A tyrosine at the end of a strand, near an isoleucine and a methionine, marks the site addressed here on the UPF0125 protein Lrub_2460 from Legionella. All structures and binding effects described are computed; none is measured experimentally.

Target sequence: MLFVIGPRPCMVNVEIIYMDDAGGVFHKKLTLPSGASVGDAVSQSQLYIQYPETQQLPLGIFSKPVTTATRLREGDRIEVYRPLTIDPKQKRRERAKHAGGRNRQRG

Starting minibinder, 82 residues: SEARAVARLREKLASGELSASVVLFLARIALLPEPPPQQGYDVRDPRERHEAARRILRERGHEPAVRELIERILAAFDAEDQ

Co-folded model of the target and the binder:
Amino acid sequence: MLFVIGPRPCMVNVEIIYMDDAGGVFHKKLTLPSGASVGDAVSQSQLYIQYPETQQLPLGIFSKPVTTATRLREGDRIEVYRPLTIDPKQKRRERAKHAGGRNRQRG
Amino acid sequence: SEARAVARLREKLASGELSASVVLFLARIALLPEPPPQQGYDVRDPRERHEAARRILRERGHEPAVRELIERILAAFDAEDQ
């Protein structure tokens, strides 16, 4: 009699997705015990080992912000948001718009 | 580069390595001028995922590679709705 008599399934299936600056894709599907957190999924996936920079990046589930303490639900997709580069040229599109506006006055 | 990212996403969608919903999320990250912050969308809702894909077309759909990628994503969503 090993059937669980709980209101929740014993396991949840989730996935983690991240794309780095070079277009490399990290995509892992994971199965974890019910009650597991986003932090548990991140640890099991080895995301922080393969991409140490992701430790400081915001996390989301279906584009809503979450934390490593957030409890996972069946089918959750953990999303790692990469910020724009800190390089002064990170706003190339915006810089072009600003240059155009400024140049109108002088041009 | 964005062209490289688009090519990789197209390949991964065609091979089935990534689902259309995953590819749409990654395309938004790669192609929109800023990350999708508090403007979340529920990829499980057909109206919301089509609108998210249409936004990419409005911003970048003049580029043939981007247009082709988004059209493949939309076709895959239609196939999933069978």
């Amino acid at each position: 009699m090993l059937f669980v008599i709980g209101p929740r399934p014993c396991m949840v299936n989730v996935e983690i997705i991240y794309m780095d600056d070079a277009g490399g894709v990290f995509h892992k599907k994971l199965t974890l015990p019910s009650g597991a957190s986003v932090g548990d999924a991140v640890s099991q996936s080895q995301l922080y080992i393969q991409y140490p920079e992701t430790q400081q990046l915001p996390l989301g589930i279906f584009s809503k912000p979450v934390t490593t303490a957030t409890r996972l639900r069946e089918g959750d997709r953990i999303e790692v948001y990469r910020p724009l580069t800190i390089d002064p040229k990170q706003k190339r599109r915006e810089r072009a718009k600003h240059a155009g506006g400024r140049n109108r006055q002088r041009g | 580069s964005e062209a490289r990212a688009v090519a990789r996403l197209r390949e991964k969608l065609a091979s089935g390595e990534l689902s259309a919903s995953v590819v749409l999320f990654l395309a938004r990250i790669a192609l929109l001028p800023e990350p999708p912050p508090q403007q979340g969308y529920d990829v499980r809702d057909p109206r919301e995922r089509h609108e998210a894909a249409r936004r990419i077309l409005r911003e970048r759909g003049h580029e043939p590679a981007v247009r082709e990628l988004i059209e493949r994503i939309l076709a895959a969503f239609d196939a999933e709705d069978q």

The binder's second helix lies across target Ile17, Met19 and Tyr81, flanked by its first helix and a long loop. Each step makes replacements in the working design, the best binder so far, and they are carried forward only if predicted binding becomes stronger.

## Step 1

With p.Pro35Asn and p.Gly40Ser, predicted binding is essentially unchanged. In the binder's long loop, Pro35 rests on target Leu84, whereas Asn35 only grazes that region. Ser40 gains contact with target Lys64, so a small loss and a small gain may cancel.

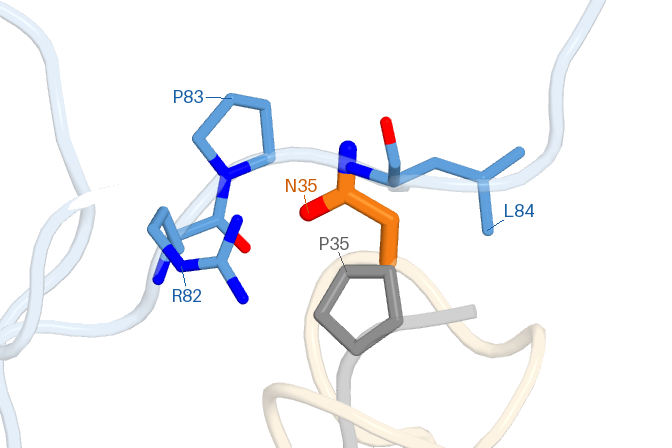
The p.Pro35Asn site near target Arg82, Pro83 and Leu84 (blue), with the old side chain in gray, the new in orange and the old binder overlaid on the new pose. In every panel, a dashed line is a polar contact in that particular model; a bond that most other predictions lack is treated as absent in the text.

## Step 2

The pair p.Glu2Leu and p.Arg44Lys leaves predicted binding about the same. Position 2, in the first helix, makes no lasting target contact with either side chain. Loop residue Arg44 lies against target Phe62 and Lys44 does not, which suggests that this contact contributes little.

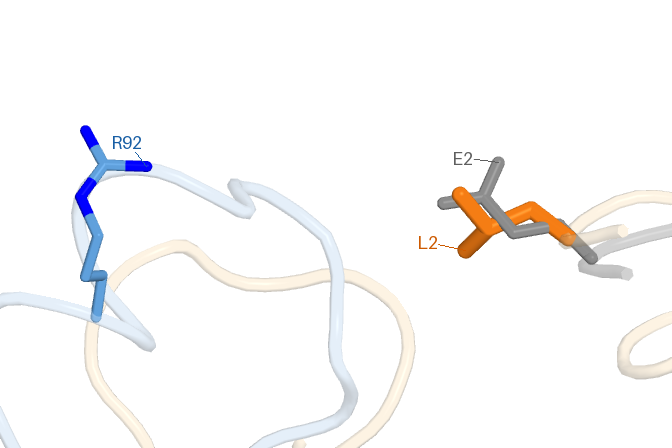
The p.Glu2Leu site, shown with target Arg92.

## Step 3

Predicted binding is far weaker after p.Leu26Lys and p.Ala30Arg. In the second helix, Leu26 sits on target Ile17, Met19 and Val25, while Ala30 skims Met19. The variant cannot be placed reliably. Burying charge on this nonpolar patch is a likely cause, though the two replacements are not separated.

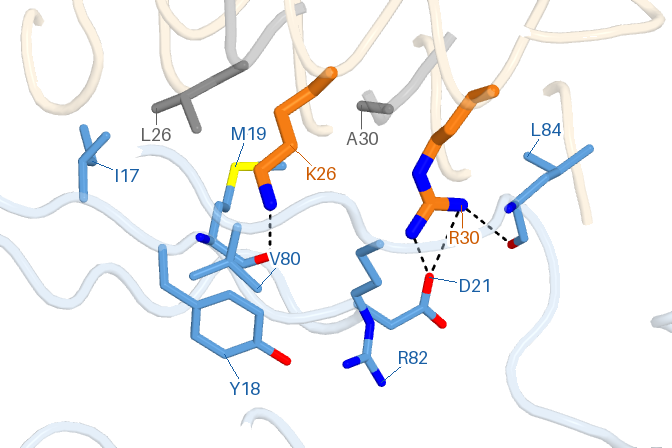
Replacements p.Leu26Lys and p.Ala30Arg, with target residues including Ile17, Met19 and Arg82.

## Step 4

Combining p.Glu2His with p.Phe25Lys makes predicted binding much weaker, and no dependable pose emerges. Phe25, in the second helix, covers target Ile17, Glu79 and Tyr81. Since binder position 2 has no steady partner, loss of the broad aromatic face is the more plausible explanation.

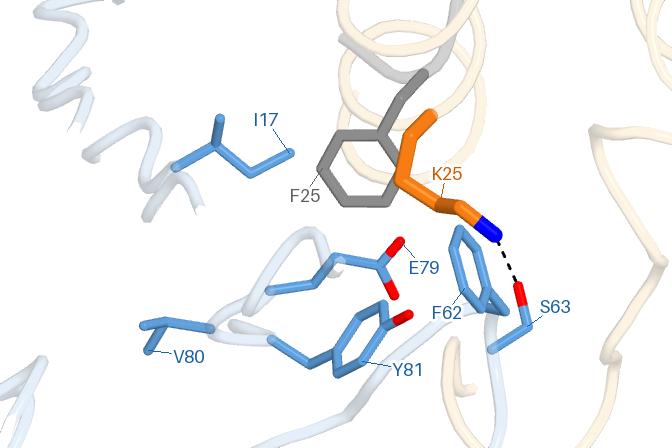
The p.Phe25Lys site among target residues including Ile17, Glu79 and Tyr81.

## Step 5

For p.Leu26Val with p.Arg44Lys, predicted binding is weaker, and the variant's placement is uncertain. Lys44 is tolerated in step 2, which points to binder position 26. Valine remains nonpolar, but it is shorter and less suited to a helix, and may fit poorly over target Ile17, Met19 and Val25.

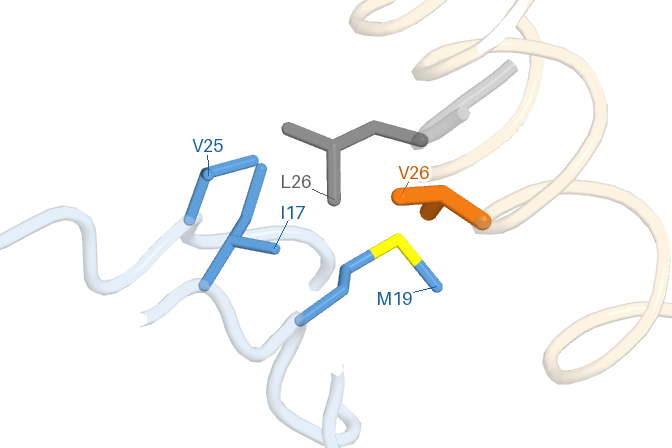
The p.Leu26Val site with target Ile17, Met19 and Val25.

## Step 6

Replacements p.Leu18Tyr and p.Arg44Phe give far weaker predicted binding. In the working design, loop residues Leu18 and Arg44 meet target His27 and Phe62, respectively. Either new ring might be hard to accommodate, but without a trustworthy pose the cause remains open.

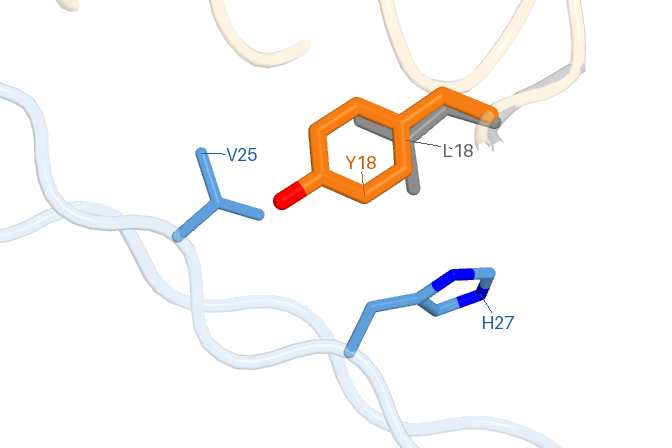
The p.Leu18Tyr site near target Val25 and His27, with the variant overlaid on the earlier design's pose.

## Step 7

Predicted binding holds level with p.Val43Ala and p.Arg44Val. Both original loop residues lean on target Phe62. In a shifted pose, Ala43 keeps that contact and adds a hydrogen bond between the backbones, while Val44 scarcely reaches Phe62. Neither original side chain appears essential.

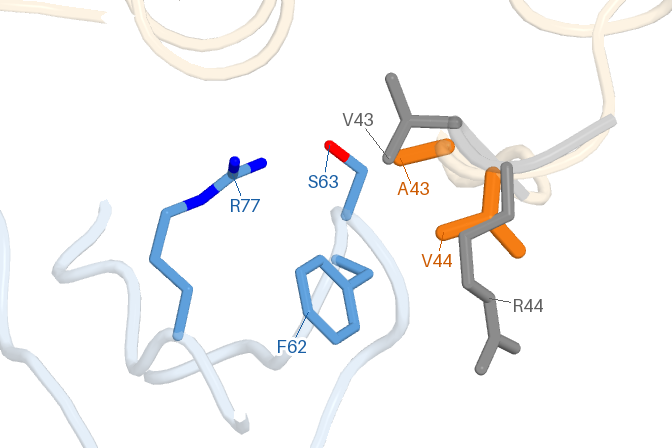
Replacements p.Val43Ala and p.Arg44Val near target Phe62, Ser63 and Arg77, with the old binder overlaid on the new pose.

## Step 8

Introducing p.Arg28Met and p.Glu48Ile has little effect on predicted binding. Second-helix Arg28 only brushes target Ser63, and Met28 loses that touch; position 48, in the third helix, stays out of contact. As the pose shifts, the backbone of binder Tyr41 bonds to target Ser63, perhaps offsetting lost packing on target Ile17 and Phe62.

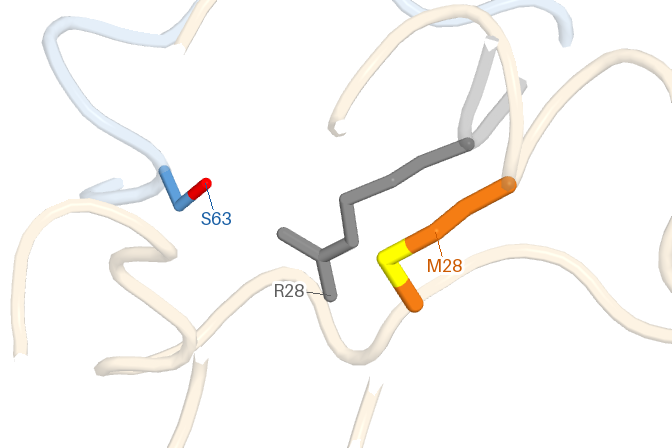
The p.Arg28Met site with target Ser63.

## Step 9

With p.Ala5Gln and p.Ile29Gln, predicted binding is far stronger, and both enter the working design. Ala5, in the first helix, has no steady partner. The longer Gln5 reaches target Met19 and Asp21, forming hydrogen bonds to the Asp21 backbone and to target Arg82.

In the second helix, Gln29 retains isoleucine's contact with target Tyr81 and adds a hydrogen bond to the target Arg82 backbone. Binder Ser1 also gains a backbone bond with target Asp21. Glutamine seems to suit the rim of the nonpolar patch because its stem can pack while its amide bonds, although the share of each replacement is unknown.

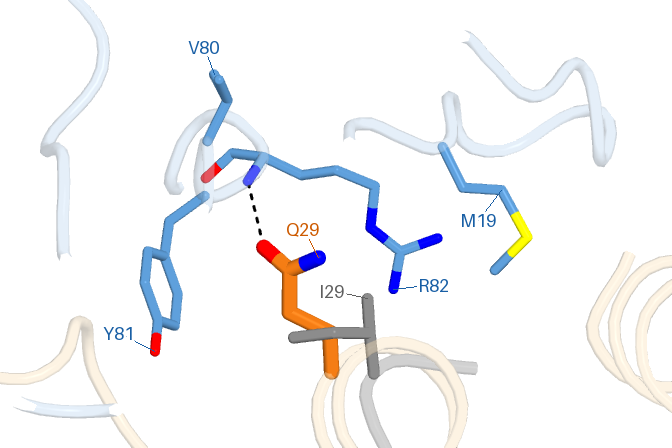
The p.Ile29Gln site with target Met19, Val80, Tyr81 and Arg82.

## Step 10

The pair p.Pro37Trp and p.Asp42Leu yields stronger predicted binding and is carried forward. Loop residue Pro37 contacts target Tyr81, whereas the larger Trp37 spans both Tyr81 and Pro65. Binder position 42 stays marginal, and binder Arg44 gains a salt bridge with target Asp76. The indole's wider coverage plausibly helps, but its effect is not isolated.

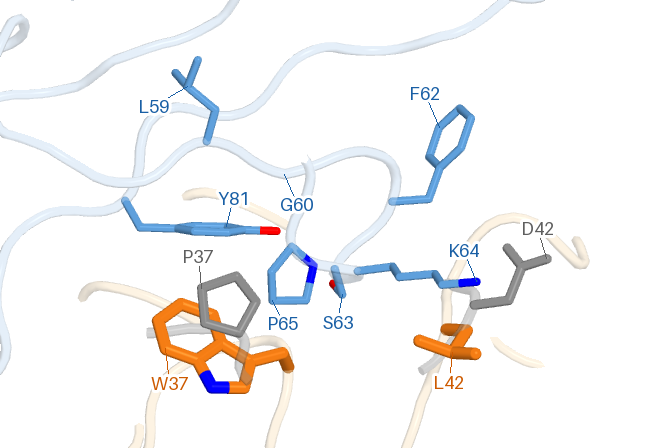
Replacements p.Pro37Trp and p.Asp42Leu, with target residues including Phe62, Lys64, Pro65 and Tyr81.

## Step 11

Much weaker predicted binding follows p.Gln5Val and p.Glu17His. Val5 still meets target Met19 but cannot supply glutamine's hydrogen bonds to target Asp21 and Arg82, and the pose moves. Loop position 17 loses only a faint contact with target His27, so the missing amide is the likelier cause.

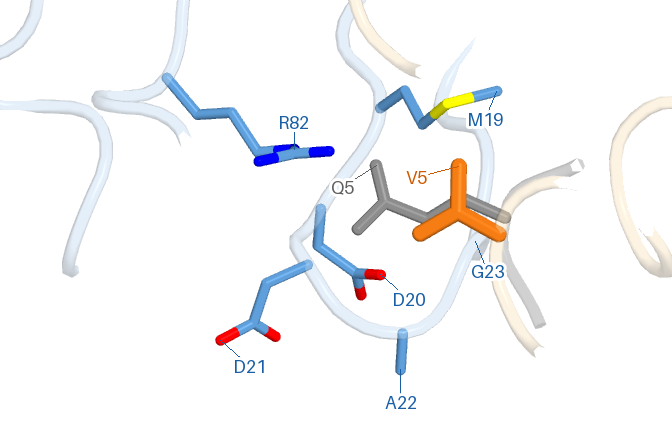
The p.Gln5Val site near target Met19, Asp21 and Arg82, with the old binder overlaid on the new pose.

## Step 12

After p.Pro35Tyr and p.Trp37Ile, predicted binding is far weaker. Tyr35 keeps little of proline's contact with target Leu84. In an altered pose, Ile37 lies against target Tyr81, Pro83 and Leu84 and leaves Pro65, and binder Pro36 comes off target Tyr81. The loop appears to seat less well, through either replacement or both.

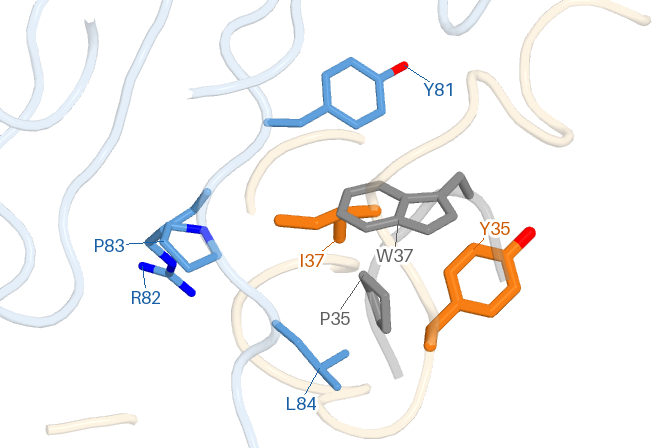
Replacements p.Trp37Ile and p.Pro35Tyr near target Tyr81 to Leu84, with the old binder overlaid on the new pose.

## Step 13

Together, p.Ala27Leu and p.Trp37Pro make predicted binding weaker. Second-helix position 27 has no stable target contact before or after. The pose shifts, and Pro37 meets target Ser63 and Tyr81 but not Pro65, consistent with a benefit from tryptophan's reach.

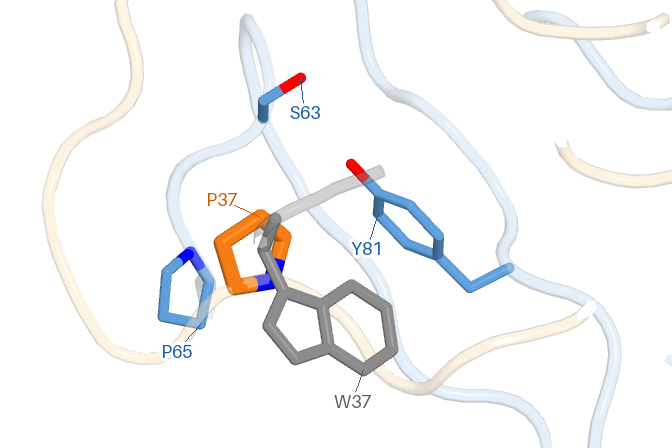
The p.Trp37Pro site with target Ser63, Pro65 and Tyr81.

## Step 14

Predicted binding is stronger with p.Tyr41Ile and p.Leu42Asp, and the working design takes both, restoring the original Asp42. These loop positions give up glancing contacts with target Ser63 and Lys64. Binder Val43 regains target Phe62, while binder Arg44 loses its salt bridge. The contacts do not clearly explain the gain, but Leu42 is evidently dispensable.

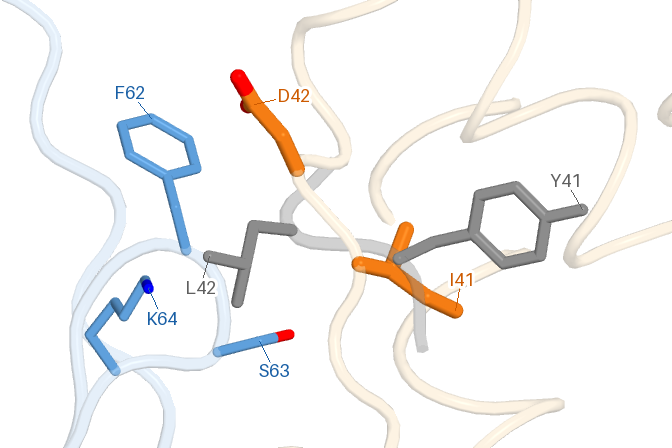
Replacements p.Leu42Asp and p.Tyr41Ile with target Phe62, Ser63 and Lys64.

## Step 15

The variant carrying p.Leu26Glu and p.Leu32Gly shows far weaker predicted binding. Glu26 keeps leucine's contact with target Met19 but loses Ile17, and binder Ser1 and Gln5 lose contacts around target Asp21. A carboxylate probably suits this nonpolar surface poorly. Loop position 32 lies outside the interface, though glycine there could loosen the binder.

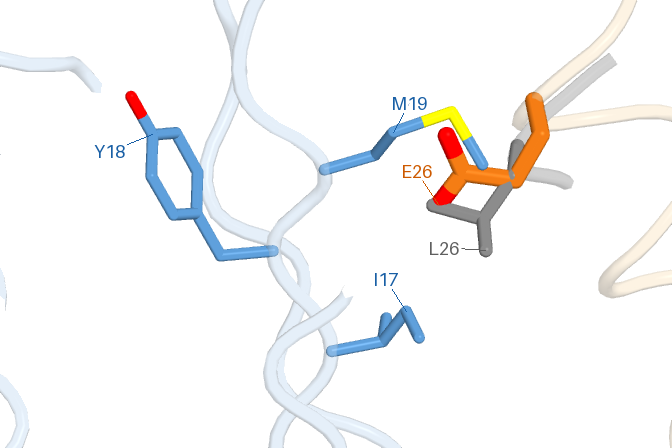
The p.Leu26Glu site with target Ile17, Tyr18 and Met19.

## Step 16

With p.Arg28Ser and p.Pro33Ile, predicted binding becomes weaker. Arg28 now donates a hydrogen bond to target Ser63, which the short Ser28 does not make. Loop residue Ile33 trades proline's light touch on target Leu84 for packing against target Pro88, Lys91, Arg92 and Arg95. However, binder Arg60 approaches the like-charged target Arg95, and binder Pro36 and Trp37 lose target Tyr81 and Pro65, respectively. These costs may outweigh the added packing.

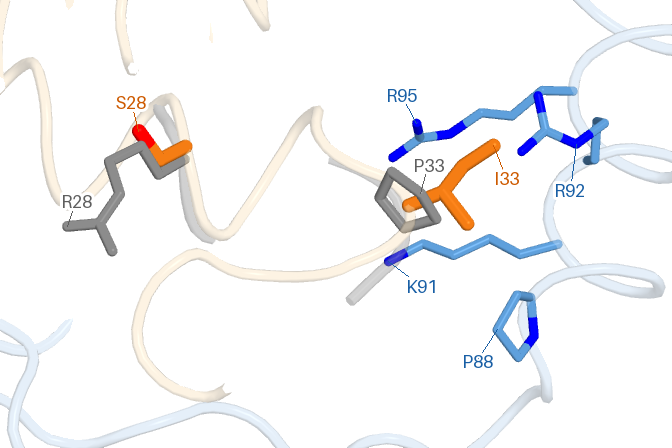
Replacements p.Pro33Ile and p.Arg28Ser with target Pro88, Lys91, Arg92 and Arg95, the old binder overlaid on the new pose.

## Step 17

Predicted binding is much weaker for p.Ser21Asp with p.Trp37Pro. In the second helix, Asp21 turns serine's hydrogen bond with target Arg77 into a salt bridge. Pro37 keeps target Pro65 and Tyr81 but loses Pro58, which Trp37 also covers in this working design. The drop exceeds that in step 13, so aspartate may carry its own cost, perhaps from shedding water, although the backgrounds differ.

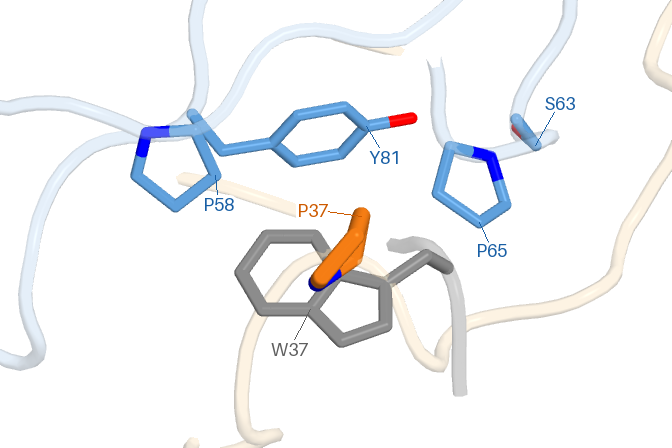
The p.Trp37Pro site with target Pro58, Ser63, Pro65 and Tyr81.

## Step 18

Replacements p.Phe25Lys and p.Pro36Arg leave predicted binding far weaker. Lys25 still lies along target Ile17 and Glu79, but both it and loop residue Arg36 lose their predecessors' contact with target Tyr81. Binder Gln5 also loses its bonds to target Asp21 and Arg82. As in step 4, lysine seems a poor substitute for the ring.

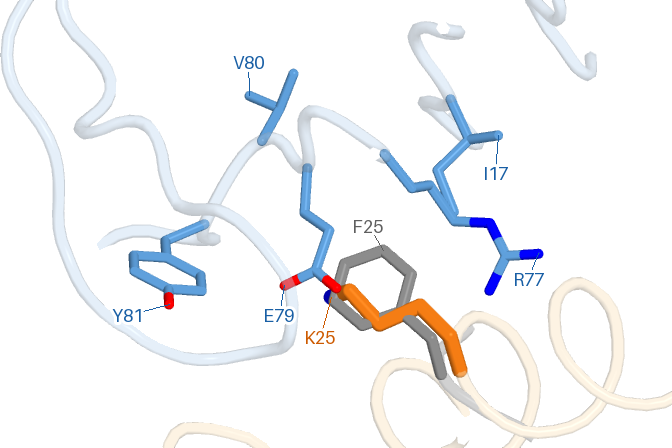
The p.Phe25Lys site with target Ile17, Arg77, Glu79, Val80 and Tyr81.

## The final design

The best design overall is that of step 14, with far stronger predicted binding than the start and a confidently modelled interface. It carries p.Ala5Gln, p.Ile29Gln, p.Pro37Trp and p.Tyr41Ile.

Final sequence: SEARQVARLREKLASGELSASVVLFLARQALLPEPPWQQGIDVRDPRERHEAARRILRERGHEPAVRELIERILAAFDAEDQ

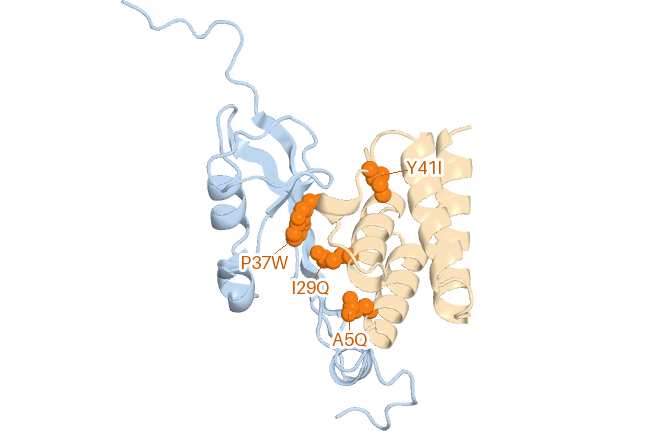
The whole final complex, with the target in pale blue, the binder in pale orange and side chains that differ from the start as orange spheres.

## What the target wants

Because replacements come in pairs, preferences at single positions are inferred. The predictions favor a nonpolar center, with binder Phe25 and Leu26 covering target Ile17, Met19 and Tyr81. At its rim they favor glutamines at binder positions 5 and 29, bonding to the target around Asp21 and Arg82. In the loop, they favor Pro36 against target Tyr81 and a large aromatic, Trp37, across target Pro58, Pro65 and Tyr81. Binder Leu18, Ser21 and Arg28 are worth keeping opposite target His27, Arg77 and Ser63, on less direct evidence, while binder positions 43 and 44 tolerate smaller side chains.

The predictions disfavor charge at binder positions 25 and 26, a shorter side chain at 26, loss of the amide at 5, and proline or isoleucine in place of Trp37. They also argue against adding a salt bridge or peripheral packing while giving up the loop's contacts around target Tyr81.